User: The target is a nuclear transport factor 2 family protein from Sphingomonas: MSNSFLEVALGLVAFFSAPLSPVAPVVPREEFASPAADSPLVAVIEAAVRAEAGFDSQALAKVLADDYVEVSPVGEVDHRDAVLRFYDPANRRPAPQVAVTEPLARVDGSNAVVIVRLSFSAPEAAPQRPPMLMRATYVLRQNASGWRIASAQYTPIRTAAK
The starting nanobody is: EVQLVESGGGLVQAGDSLRLSCTASGRTSSIISVAWFRQAPGKEREFVSVIYPVFETTDYADSVRGRFSISADSAKNTVYLQMNSLKPEDTAVYYCAVGRNLAFFYGPGEGGYFHWGQGTQVTVSS

The two are predicted to dock like this:
């Protein structure tokens, strides 16, 4: 009498469906990238720069957060009210032409950081006079009305002496 | 409170040189720019030269470009105006002024300059 082993097929497939995380998942941070040409973040920065060049404190107030502060190229901190007083139309004078270039932006929910290059040229400047350059870092917050600048910091870009 | 002390003015002959000094003291940490202005008798105050020490950038009025040179000694909180090839039309009271922003390329006495020295007389005889 032969002993027969029946292979019981089957087919038991173990399913592992749940992802395992030995540490809490880390939400990837958004990286700095060049924003689209019609970026609302760059548009807010350009509006602020335009309001400053025109000494339009009302337009400037619309793009600054209520708690706005800025850090000057020499490390001085100016608060929103002092900044708006400086750009009062009564203080208006010939202003430089200002170009905003090389934007880098990182957005994280309702918060953003934008780094730009600012180039300041005197009106009617001689063609050989180089512009003054700054790297600017802007922190922006979004509310129901759109993006507003919460802080700005300016770092001089030195043109190399020969 | 910033305090400015100007020196180096005097009476010289046409073709001579003078060096003006402007020394700042007190709360100097807010200073971005130092400028020289001048006022001749019966004339409006006019821009002469500006330096932005942190940017290592200078500018000059066309009437003095090539003859005047502005420089800074940050260790001494002092700005110098070297005036060469002086002319009788350079006769004026020279003022130094300090500013706190970059929007200020032209024009005397407008919002960007928040403190002014008392001035030093330069007289250039023919």
Where does it sit?

Model: Every structure and binding effect here is calculated, not measured. Numbering runs sequentially along each chain. CDR2 and CDR3 meet a hydrophobic patch around target P73, M132, M134 and P156, with CDR3 extending to target F86 and P96. CDR1 reaches target E76, while target D78, R129 and R158 form salt bridges with the binder.

User: With this design as the template, what does Y52P/F55P/D59E/L102E do?

Model: It is predicted to bind far more weakly, with no reliable pose. Binder Y52, F55 and L102 all rest on target M132, and D59 pairs with target R129. Prolines may distort CDR2, and glutamate at 102 brings charge to a greasy surface, but the effects cannot be separated.

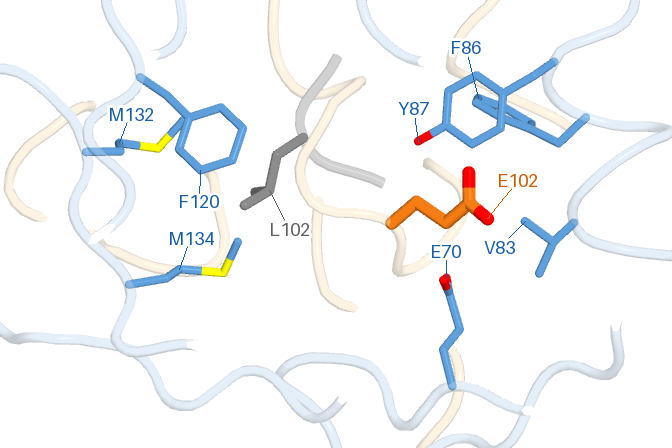
L102E, overlaid on the earlier pose near target M132 and M134, with the old side chain gray, the new one orange and target residues blue. Each close-up shows one of several predicted models, with close polar atoms joined by dashes; some don't hold up in repeat predictions, and the text doesn't count them.

User: What about F55H/R100W/F104V/G112L?

Model: Computed binding goes down sharply, and the model cannot place the binder with confidence. Histidine is more polar than binder F55, which covers the hydrophobic patch. The swaps also remove R100's charge opposite target D78 and F104's ring against target R93.

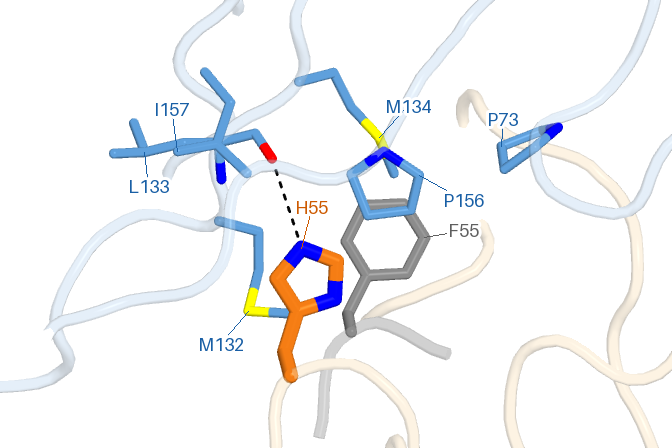
F55H beside target P73, M132, M134 and P156.

User: And Y52F/F55H/R100S/F105W?

Model: This variant is much less likely to bind, by the model, and its pose is uncertain. It again alters binder F55 and R100, and puts a bulkier ring where F105 fits against target P96 and M132. Any of these could contribute.

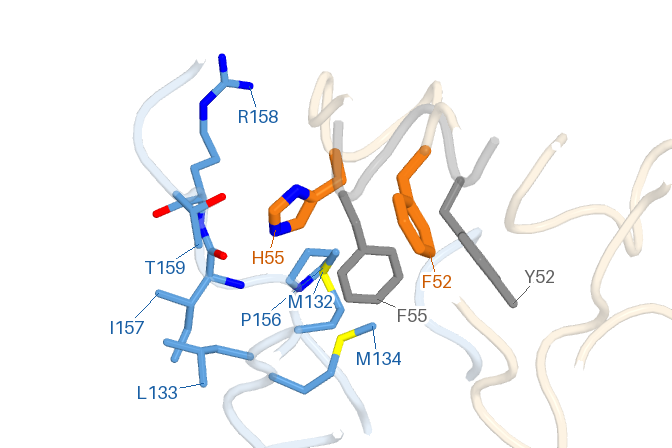
F55H and Y52F near target M132, M134 and P156.

User: How does F55V/R100Y fare?

Model: It is predicted to bind far worse, without a dependable pose. Valine probably cannot span the patch as phenylalanine does, and tyrosine cannot form a salt bridge with target D78. Either loss, or both, may be responsible.

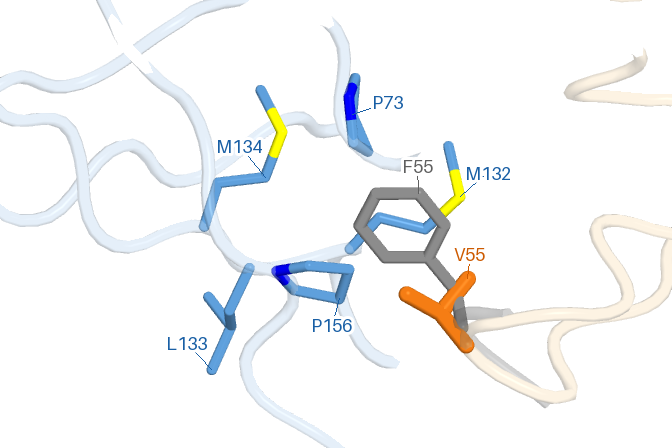
F55V, overlaid on the earlier pose by target P73, M132 and M134.

User: What happens with I32L/L102I?

Model: The pair is expected to enhance affinity and becomes the template. Binder residue 32 keeps target P73 but loses V74, while residue 102 keeps target M132 and trades M134 for F120. Binder R27 also gains a salt bridge with target E76. Both swaps preserve size and hydrophobicity, which suggests a better fit of shape.

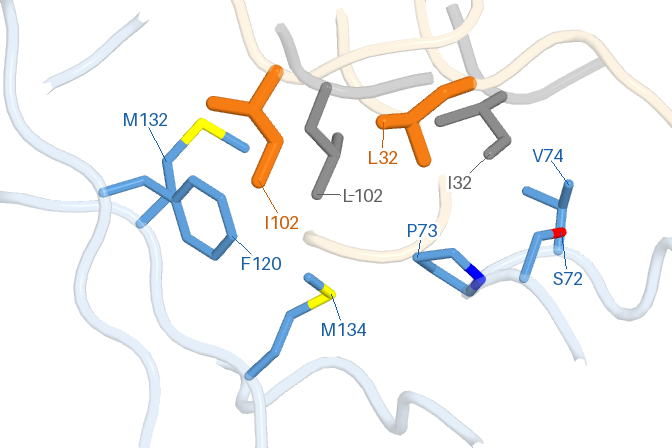
L102I and I32L with target P73, V74, F120 and M132.

User: What does G111E do?

Model: Computed binding goes down, so the template stays. Binder G111 has no stable contact, and glutamate only grazes target R93. The pose moves, separating binder R27 from target E76 and binder Y106 from its packing on target R129. The loop may need glycine's flexibility.

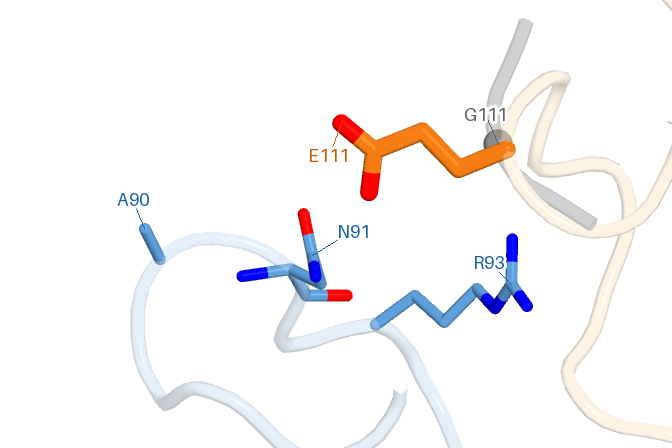
G111E near target N91 and R93, with the old binder overlaid on the new pose.

User: And Y106G/P108I?

Model: This variant is predicted to bind more weakly and is set aside. Binder Y106 packs and hydrogen-bonds with target R129; glycine does neither, and the new I108 only brushes that arginine, probably too little to compensate. Elsewhere, binder I102 trades target M132 for P73, A103 reaches target Y87, and R27 loses its salt bridge.

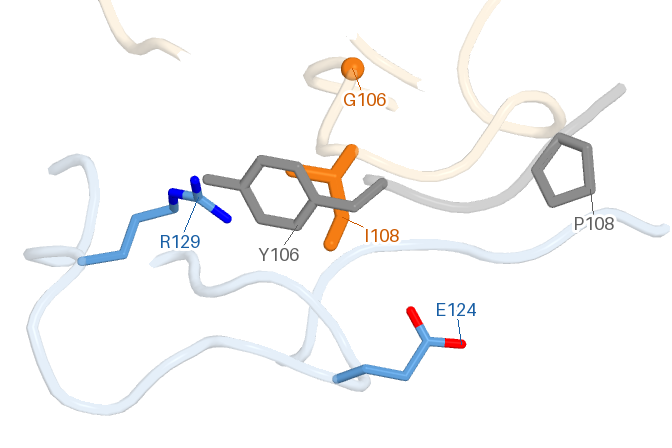
Y106G and P108I near target E124 and R129, with the old binder overlaid on the new pose.

User: How about S29G/I31A/N101H/F104R?

Model: These swaps are expected to reduce affinity greatly, and no trustworthy pose emerges. In the template, binder F104 lies against target P96, F120, A122 and M132, a nonpolar setting that probably suits arginine poorly. However, S29's hydrogen bond to target E76 also goes, and N101 changes beside target F86.

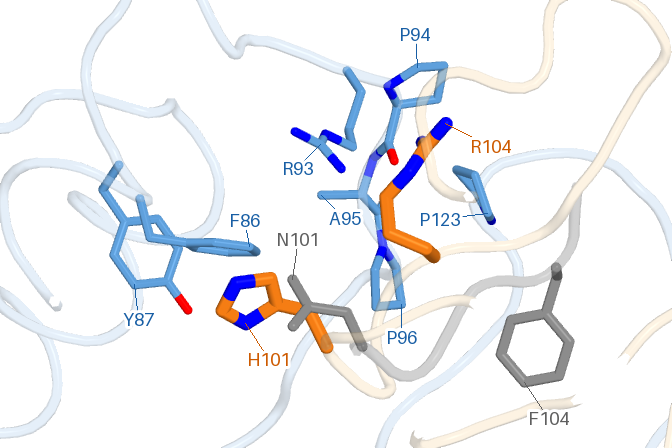
F104R and N101H, overlaid on the earlier pose near target F86, R93 and P96.

User: What comes of S29R/I31M/F55W/I102Y?

Model: It is predicted to bind worse, leaving the template unchanged. Binder W55 still covers the patch and hydrogen-bonds to the backbone of target L133. Y102 leaves target F120 and M132 for E70, P73, M134 and Y154, while R29 loses serine's bond to target E76. The pose shifts, perhaps to accommodate the larger side chains.

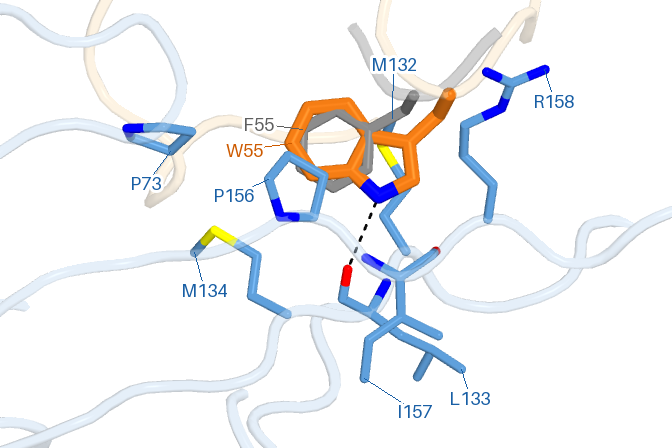
F55W among target P73, M132, L133, M134 and P156.

User: And Y52R/A103L/Y106G/P108I?

Model: Computed binding goes up, making this the template. Binder A103 has no lasting contact, whereas leucine reaches target E52, P96 and F120. R52 still touches target M132, and I108 now packs against target R129 in place of Y106. In the shifted pose, I102 moves to target P73 and Y154, and F104 gains target F86. Since Y106G/P108I alone is unfavorable, Y52R, A103L or both appear to tip the balance, plausibly through leucine filling empty space.

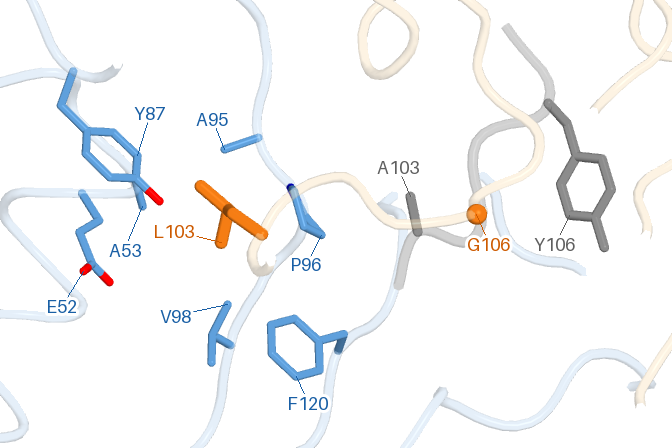
A103L and Y106G, with target E52, P96 and F120 drawn and the old binder overlaid on the new pose.

User: What does L103Y/Y113E do?

Model: The variant is far less likely to bind, by the model, and is dropped. Binder Y103 adds a hydrogen bond to target E52 and touches target Y87 and V98, but the pose moves. Binder F104 loses target F55 and F86, and Y60 loses its backbone bond to target R129. Tyrosine may be too large here, though Y113E, only skimming target R93, could also matter.

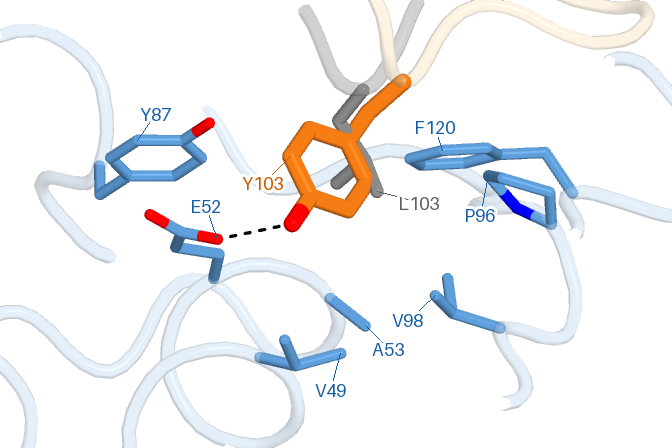
L103Y among target E52, Y87, P96, V98 and F120.

User: What about F105I?

Model: It is predicted to bind more tightly and is carried forward. Isoleucine touches the same target F120, M132 and M134 as phenylalanine. Nearby, binder V54 gains target P73, F55 gains target I157 and I102 regains target F120, while R52 and L103 lose some packing. The smaller side chain may let its neighbors settle better.

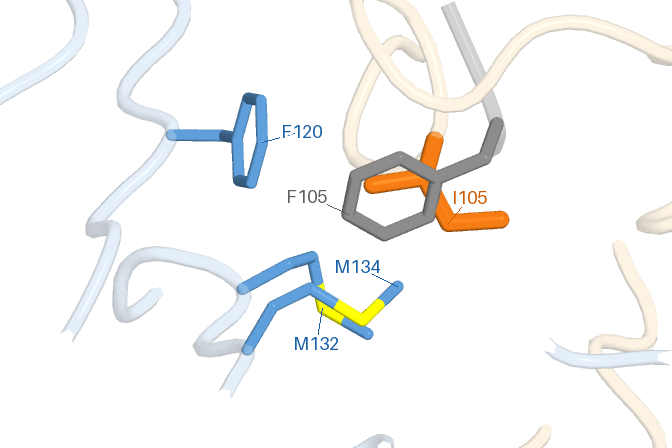
F105I against target F120, M132 and M134.

User: How does S29R/R52F/I108Y/F114W fare?

Model: Computed binding goes down steeply, so the template stands. Binder R29 forms a salt bridge with target E76, F52 packs on target M132, and W114 keeps target F86 and R93. Yet Y108 loses target A125, and binder V54, I102 and L103 each give up hydrophobic packing. These contacts do not readily explain so large a drop.

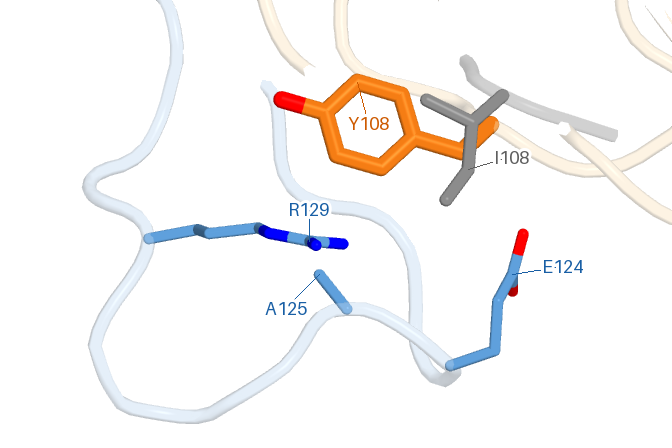
I108Y beside target E124, A125 and R129.

User: And V54A?

Model: Predicted binding is about the same, and the template keeps valine. Alanine gives up packing on target P73 and P156 but makes a backbone hydrogen bond with target R158. Binder R52 gains packing while F55, I102 and I105 lose some. Valine's extra bulk seems dispensable.

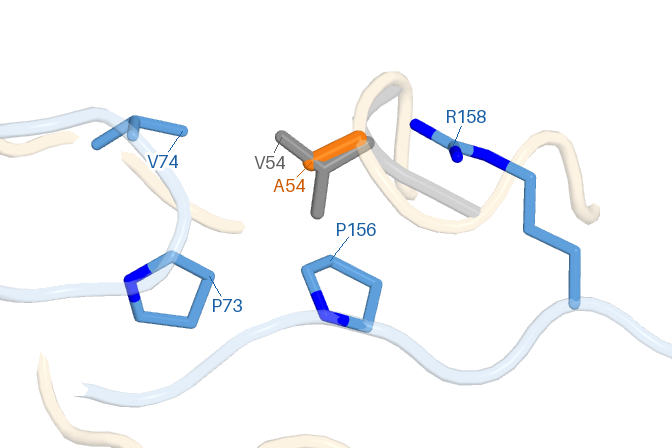
V54A near target P73, P156 and R158.

User: What happens with F55R/E56D?

Model: The pair is expected to reduce affinity severely, with no convincing pose, and is not kept. Arginine puts charge where binder F55 lies on target M132, M134, P156 and I157. Aspartate is also shorter than E56 and may struggle to reach target R158.

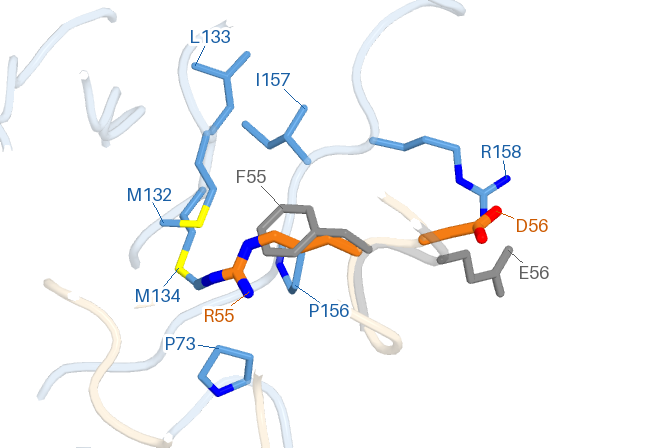
F55R and E56D near target M132, M134, P156 and R158.

User: And G107S/E110P?

Model: This variant is predicted to bind better and becomes the template. Neither original residue holds a steady contact, but binder S107 hydrogen-bonds to target E124. P110 has no persistent contact either, though it may stiffen the loop. Binder Y113 gains a backbone bond to target R93, while I105 loses target M134. Either swap could account for the gain.

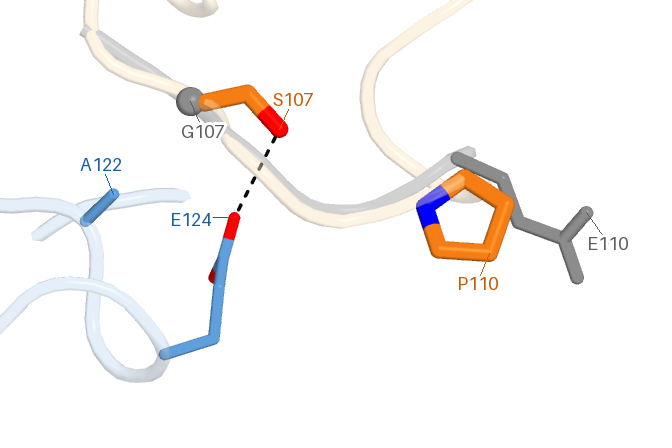
G107S and E110P near target A122 and E124.

User: Which design is best overall?

Model: The one carrying I32L/Y52R/L102I/A103L/F105I/Y106G/G107S/P108I/E110P, which is predicted to bind far more tightly than the start, with a confidently modelled interface.
Its sequence is: EVQLVESGGGLVQAGDSLRLSCTASGRTSSILSVAWFRQAPGKEREFVSVIRPVFETTDYADSVRGRFSISADSAKNTVYLQMNSLKPEDTAVYYCAVGRNILFIGSIGPGGYFHWGQGTQVTVSS

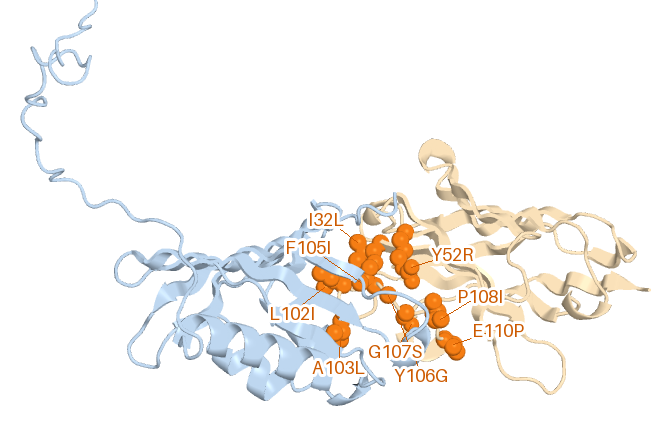
The whole final complex, with the target pale blue, the binder pale orange and side chains that differ from the start as orange spheres.

User: What does this target want from a binder?

Model: The predictions favor a closely fitted hydrophobic core. Binder F55 covers target M132, M134 and P156, and binder F104 lies against target F86 and P96. Every variant replacing either ring fares worse, though always with other swaps present. Between them, medium aliphatic side chains are favored: binder I102 and I105 against target F120 and the methionines, and L103 against target A53 and P96.

Around this core, the favored design pairs binder R27 and S29 with target E76, binder E56 with target R158, binder D59 with target R129, and binder S107 with target E124. Binder I108 packs against target A125 and R129, and glycine is preferred to glutamate at binder position 111.

The predictions argue against charge at binder positions 55, 102 and 104, and against enlarging the core with tyrosine or tryptophan, although that evidence comes from combined swaps. An added hydrogen bond or salt bridge is no guarantee of better computed binding when the surrounding packing is disturbed.